User: The target is the peptidoglycan beta-N-acetylmuramidase NamZ C-terminal domain-containing protein, from bacteria.

Target sequence: MPHLSTATVYPGLCLIEGTNLSEGRGTALPFEATGAPWCDADGLARRLNASGLAGVRFRPIRFVPSASKHAGAACAGVQIHVTDRGAFRPVEAGLHVVAAFLADAPDRCAFLPSSWEGRPPHFDLLIGDAAIREGLLAGAEVAELVAGWAESERDFRAERAPFLLY

Starting binder: SLEDEIAAKIALRALSYFMKDLGLSDEETAEIIKEFEEISEKEGYDSAEMFKQMLWVKEYLAENKGKITKEELEQVMRDAYND

Structure prediction before any mutation:
């Protein structure tokens, strides 16, 4: 049952739902494979594996989704393999995946527009902050975009002391 | 950790917006999320189990046109846990 492997990557790879990339729906690897018809699978895998992400490896893959985005089209992209669940950081990995696709095909890879007037883009709704999408479009490094989370963690932990989330 | 908390929030938002895309109201969506969290706390499910359970709940809702009772939610979450 691949459910644990899917669950491990899901919080980061669900961010792909806010882009024009396939998140692997309609394949045997939903959320564990991502790509699009225009992508350079080998280049993406090399870029991602060189990014310094702990506990994960990316392999070039080709697939044809039977449903959802790019259904019926031959897609190229990466398959995500978690090698150390303790070191793996799913949200950071998901941001690196989006950044890599944007870097390799900036004229083709895009964030999906809002589904209706007045609604923020789905990516912004998932991540909870429009600045991440805007920063990725501007070419900011993922490390830069998430740097404030460590500062927020100190403030958040101080505020959170009187209650538990888990 | 902060990464775990952010990941949990993103996954819950993904489930919430999936439900709205199926046609559930804000109120229906909020109630299912609330029940999910209450069951998780009662049963002591951790974050790793919660992500798997969220995926199983998404599949159930898709197959049942967005309909789920509290009893069905408990069973889906237990089945995911025991899988």
């Amino acid at each position: 049952m691949p459910h644990l492997s899917t669950a491990t990557v899901y919080p980061g790879l669900c961010l792909i739902e806010g882009t024009n990339l396939s998140e692997g729906r309609g394949t045997a690897l939903p959320f564990e494979a991502t790509g699009a018809p225009w992508c350079d699978a080998d280049g993406l895998a090399r870029r991602l594996n060189a990014s310094g992400l702990a506990g994960v490896r990316f392999r070039p893959i080709r697939f044809v989704p039977s449903a959802s985005k790019h259904a019926g089209a031959a897609c190229a992209g990466v398959q995500i393999h978690v090698t150390d669940r303790g070191a793996f950081r799913p949200v950071e990995a998901g941001l690196h995946v989006v950044a890599a696709f944007l870097a390799d095909a900036p004229d083709r890879c895009a964030f999906l527009p809002s589904s209706w007037e007045g609604r923020p883009p789905h990516f912004d709704l998932l991540i909870g902050d429009a600045a991440i999408r805007e920063g990725l479009l501007a070419g900011a490094e993922v490390a830069e975009l998430v740097a404030g989370w460590a500062e927020s963690e100190r403030d958040f932990r101080a505020e959170r002391a009187p209650f538990l989330l888990y | 950790s902060l990464e775990d908390e952010i990941a949990a929030k993103i996954a819950l938002r993904a489930l919430s917006y999936f439900m709205k895309d199926l046609g559930l109201s804000d109120e229906e969506t909020a109630e299912i999320i609330k029940e999910f969290e209450e069951i998780s706390e009662k049963e002591g499910y951790d974050s790793a189990e919660m992500f798997k359970q969220m995926l199983w709940v998404k599949e159930y809702l898709a197959e049942n046109k967005g309909k789920i009772t509290k009893e069905e939610l408990e069973q889906v979450m237990r089945d995911a846990y025991n899988d």

Model: All structures and effects on binding described here are computed, and only experiments could confirm them.

User: The first trial mutates the binder with E3D and E37H. E3 rests against target R89, while E37 has no lasting contact. What happens?

Model: The pair is predicted to be harmful, so the start remains the reference. D3 adds hydrogen bonds to the backbone of target V91 and E92, but sits near E92's negative charge. H37 makes no steady contact, and binder A14 loses target C14. Charge repulsion may contribute, though the mutations aren't separated here.

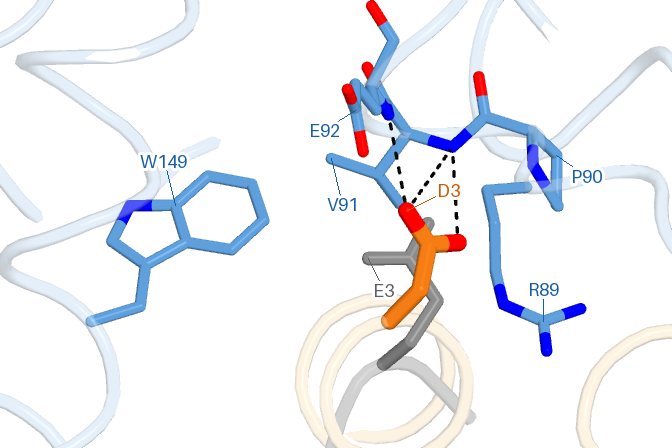
E3D near target R89, V91 and E92, with the old side chain gray, the new one orange and target residues blue. Here and below, any dashes link polar atoms that lie close in one sampled model; the text counts only contacts that most of the models share.

User: What about D4Y with A7L? Binder D4 has no steady partner, and A7 lies against target P11.

Model: This is expected to be a much weaker binder, with no reliable pose. Leucine may be too bulky beside that proline, but the tyrosine could also be responsible.

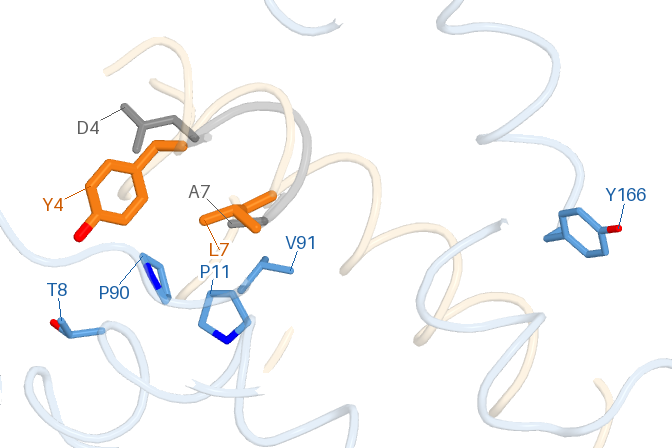
A7L and D4Y with target P11, P90 and V91.

User: And K58Y? The lysine hydrogen-bonds to target Y10 and forms a salt bridge with target E17, close to the positive R25.

Model: It is predicted to destabilize the complex severely, leaving the binder's placement uncertain. Tyrosine cannot form the salt bridge, which probably matters more than any relief from repulsion by R25.

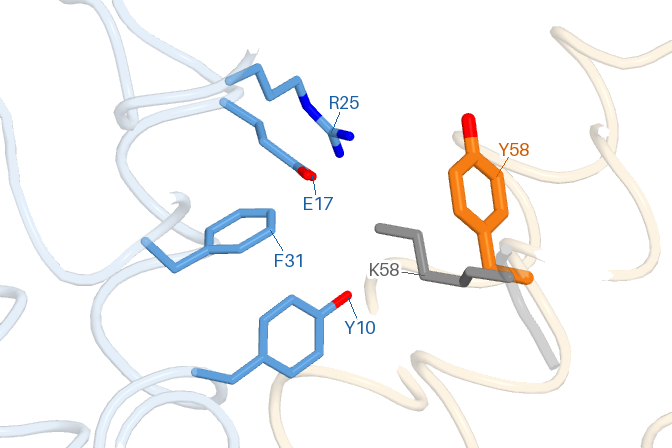
K58Y laid onto the reference pose, beside target Y10, E17 and R25.

User: Next come A7F and W56H. Binder A7 touches target P11, and W56 touches target M1.

Model: Together they are predicted to be very harmful, and no dependable pose emerges. Both larger residues tried at position 7 accompany large losses, suggesting limited room, although neither is tested alone.

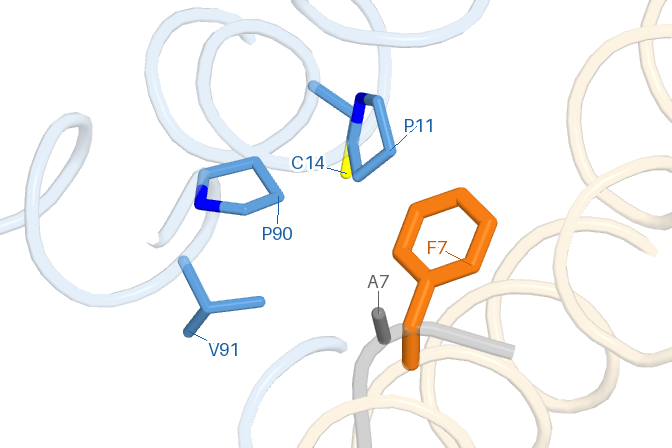
A7F among target P11, C14 and V91.

User: How do L2I and A48P fare? L2 sits against target W149 and E153, while A48 has no stable contact.

Model: They are predicted to stabilize the complex, and this design becomes the reference. I2 meets target A150 and E153, and P48 grazes target L4 and A7. Proline may steady the beginning of the binder's third helix, or isoleucine may fit better; neither can take sole credit.

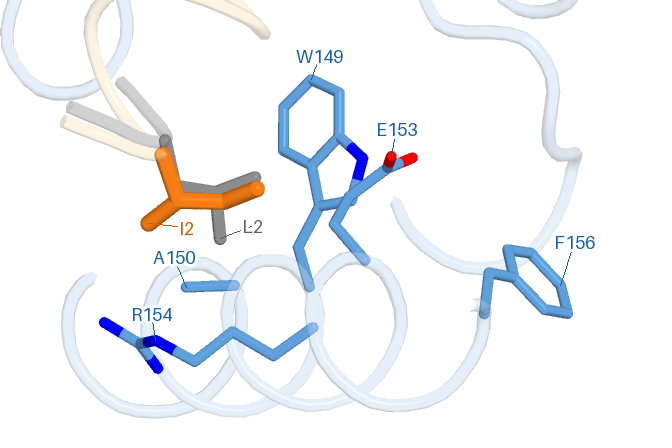
L2I beside target W149, A150 and E153.

User: Suppose we add E37H and E49S. In the reference, E37 brushes target Y166 and E49 brushes target L4.

Model: Expect a much weaker binder. Neither new residue holds a contact, while binder E3 gains contact with target V91. Such small interface changes don't explain the predicted loss.

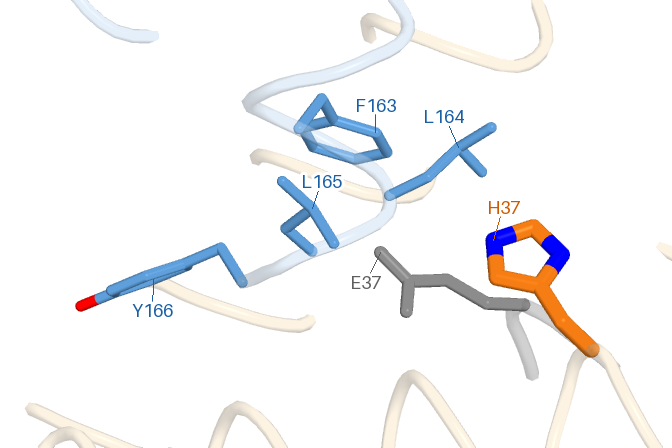
E37H near target L165 and Y166.

User: What of F51L with L55Y? F51 covers target A7 and P11, and L55 nestles among target P2, T6, A7, Y10 and F31.

Model: The combination is predicted to be strongly destabilizing. L51 loses target A7, and Y55 loses target F31. Hydrogen bonds from binder W56 to the target P2 backbone and from binder K58 to target Y10 also disappear. The reshaped side chains probably fit this patch poorly and disturb their neighbors.

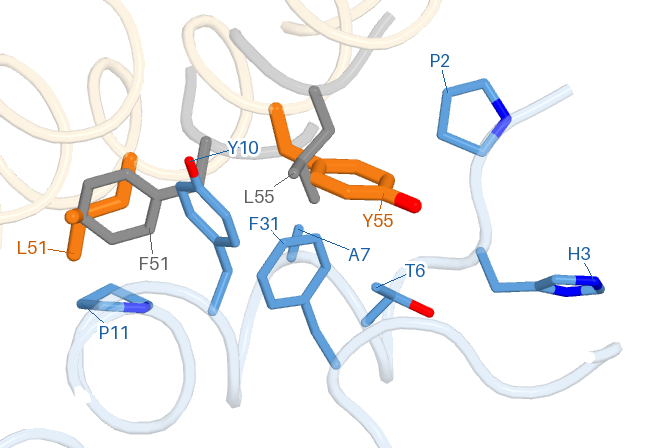
F51L and L55Y against target A7, Y10, P11 and F31.

User: And F51Y alone, at that same contact with target A7 and P11?

Model: It is predicted to be harmless but no improvement, so the reference stays. Y51 keeps both contacts, though binder I33 loses target Y166. The aromatic ring seems to do the same job with a hydroxyl attached.

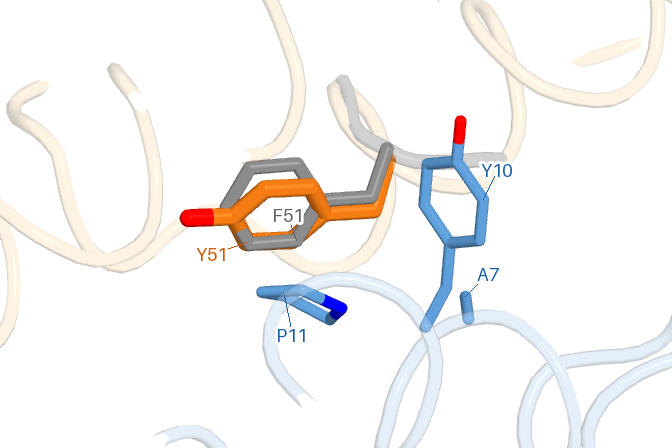
F51Y with target A7, Y10 and P11.

User: Now take I6R and S16A. I6 leans on target V91 and W149, and S16 only skims target Y166.

Model: This pair is predicted to be helpful and joins the reference. R6 keeps both contacts and adds a salt bridge to target E153. A16 meets target L164, while binder L12 and R13 gain target F163. Arginine's long stem plausibly replaces isoleucine's packing, and alanine suits a helix facing nonpolar residues, but their contributions can't be separated.

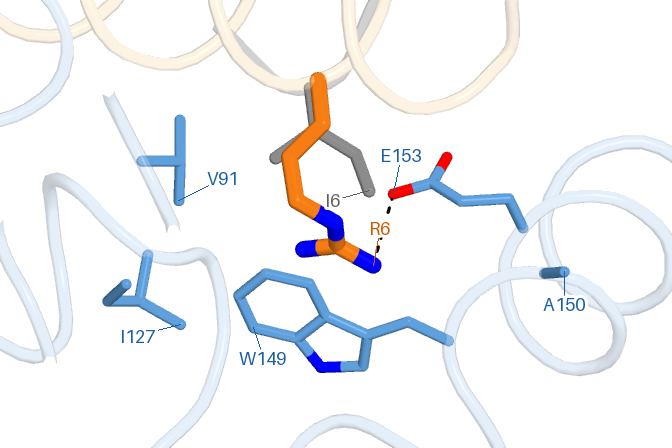
I6R beside target V91, W149 and E153.

User: What does R13S do? R13 lies against target L126 and F163, and hydrogen-bonds to their backbones and that of I127.

Model: The result is expected to be a stronger binder, and it becomes the reference. S13 still touches target L126 and now hydrogen-bonds to target R160. The pose shifts: binder I2, R6 and K9 gain target F156, while contacts with target F163 and between binder A7 and target P11 are lost. A smaller side chain may let the first helix settle more favorably.

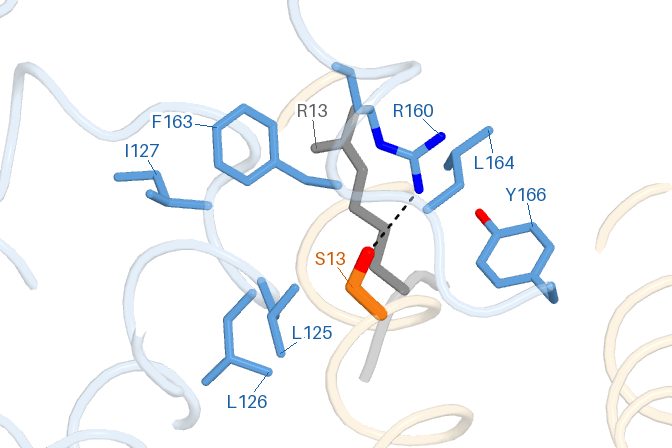
R13S near target L126, R160 and F163.

User: How about L12Q with E37H? L12 rests on target Y166, which E37 touches only lightly.

Model: The predicted effect is neutral, and neither is kept. Q12 grazes target R160 and Y166, and H37 has no steady partner. Binder T29 picks up target Y166, perhaps compensating, while binder K20 loses target L165. Since E37H is tolerated here, its earlier partners look more responsible for those losses, though the background differs.

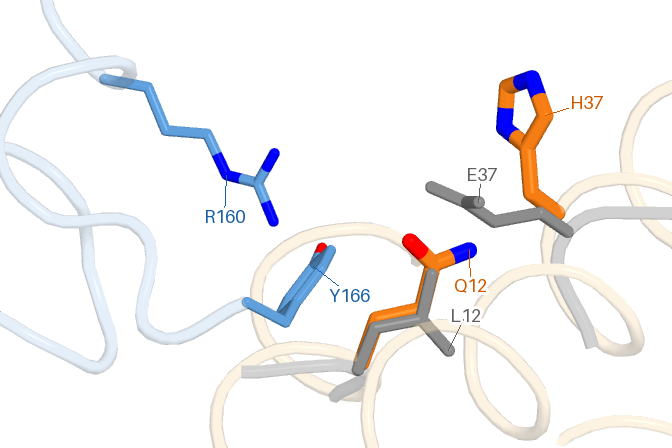
L12Q and E37H with target R160 and Y166.

User: Consider I2T and K20Q. I2 contacts target E153 and F156, and K20 lies along target W116 and L165.

Model: These are predicted to destabilize the complex greatly. T2 makes only glancing contacts. Q20 trades its packing for hydrogen bonds to target R119 and the L165 backbone, and binder Y17 loses target S114 and its hydrogen bonds to S115. The new polar contacts apparently don't make up for these losses, though either mutation could dominate.

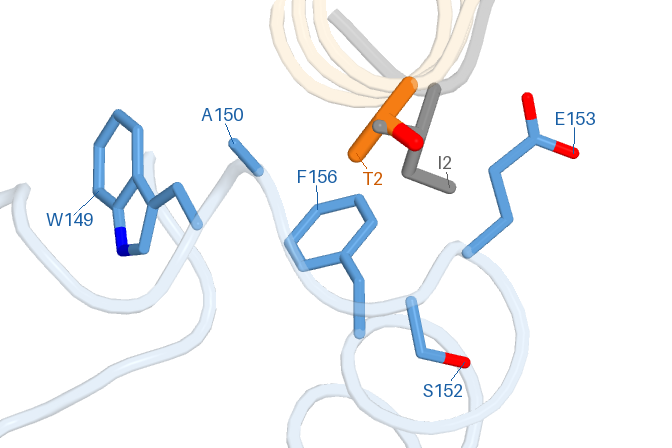
I2T near target W149, E153 and F156.

User: What if E3D is made by itself? E3 still rests against target R89.

Model: Alone, it is predicted to be harmful. D3 again bonds to the backbone of target V91 and E92, and again approaches E92's charge. The shorter acid probably puts its carboxylate where repulsion outweighs the extra hydrogen bonds.

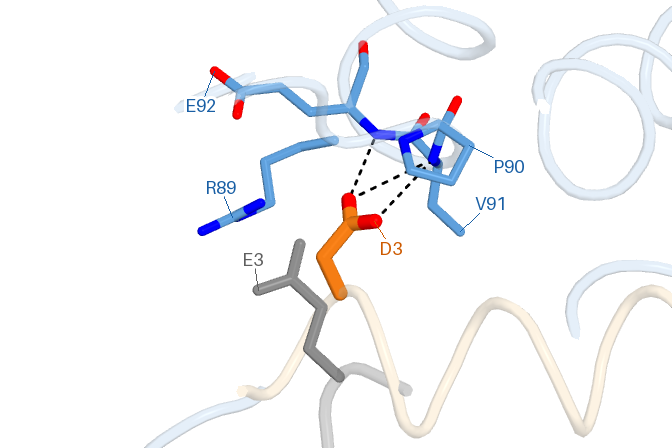
E3D beside target R89, V91 and E92.

User: And R6E with A11G? R6 now lies on target W149 and F156, and A11 on target Y10 and P11.

Model: A far weaker binder is expected, with no trustworthy pose. Glutamate could be repelled by target E153, while glycine removes a packing methyl group and tends to loosen helices. Either might account for it.

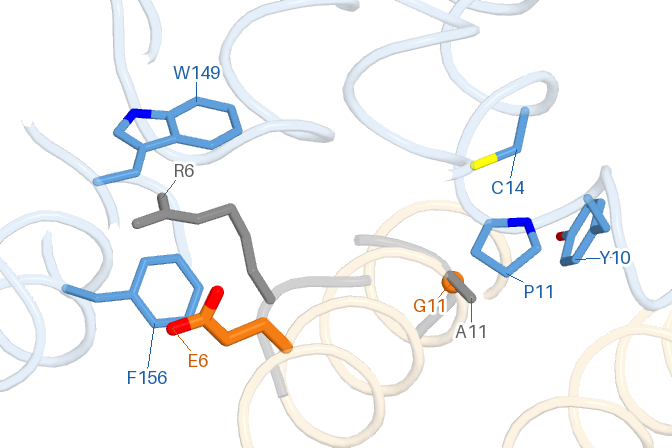
R6E and A11G laid onto the reference pose, with target Y10, P11, W149 and F156.

User: What happens with I10Y and K52A? Binder I10 sits among target L15, V91, L126 and I127, and K52 touches target H3.

Model: They are predicted to be highly harmful, and the binder finds no convincing position. Tyrosine may be too large and polar for that aliphatic pocket, although shortening K52 could also matter.

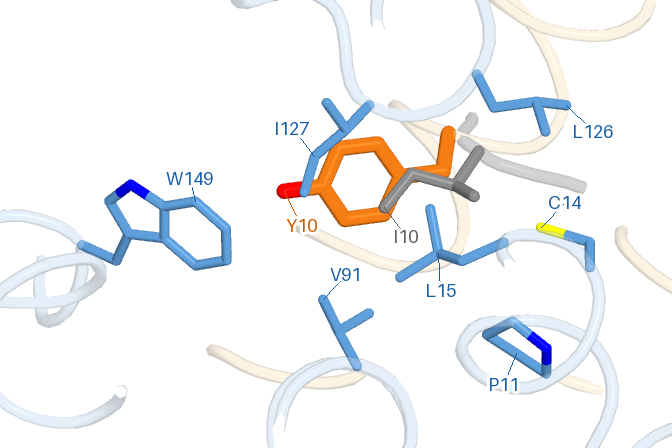
I10Y among target L15, V91, L126 and I127.

User: And P48K with L55F? P48 contacts target L4, and L55 still meets target P2, T6, A7, Y10 and F31.

Model: Here the prediction is a sharply destabilized complex with no well-defined pose. Both aromatic replacements of L55 accompany large losses, hinting at crowding, but each comes with another mutation, and losing the proline may hurt too.

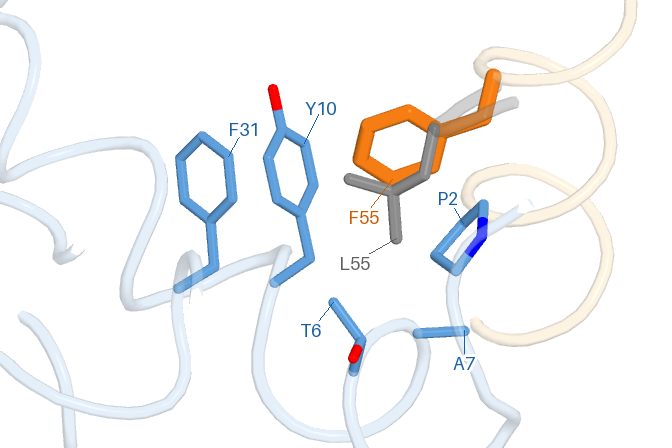
L55F with target T6, Y10 and F31.

User: Which design is best overall?

Model: It is the reference carrying L2I, I6R, R13S, S16A and A48P. It is expected to be a much stronger binder than the start, and its interface is modelled with confidence.

Final sequence: SIEDERAAKIALSALAYFMKDLGLSDEETAEIIKEFEEISEKEGYDSPEMFKQMLWVKEYLAENKGKITKEELEQVMRDAYND

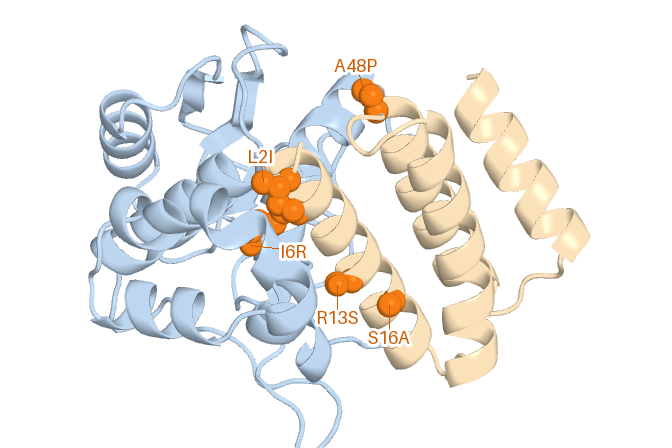
The final complex, with the target pale blue, the binder pale orange and side chains that differ from the start as orange spheres.

User: So what does this target want from a binder?

Model: The predictions favor close packing by two helices. On the binder's first helix, aliphatic I10 fills the pocket formed by target L15, V91, L126 and I127, while I2 and R6 offer nonpolar surface to target F156. Small residues suit positions 7, 11, 13 and 16, with the clearest evidence for serine at 13. Binder Y17 hydrogen-bonds to target S115, and the long stem of K20 covers target W116 and L165.

On the third helix, the predictions favor phenylalanine or tyrosine at 51, leucine at 55, and lysine at 58 to pair with target E17. Binder P48 and W56 contact the target's N-terminal stretch.

Avoid aspartate at 3 and tyrosine at 58, each predicted to be harmful alone. Paired mutations argue less directly against bulk at 7, aromatics at 10 or 55, an acid at 6, glycine at 11, and shorter polar residues at 2 or 20.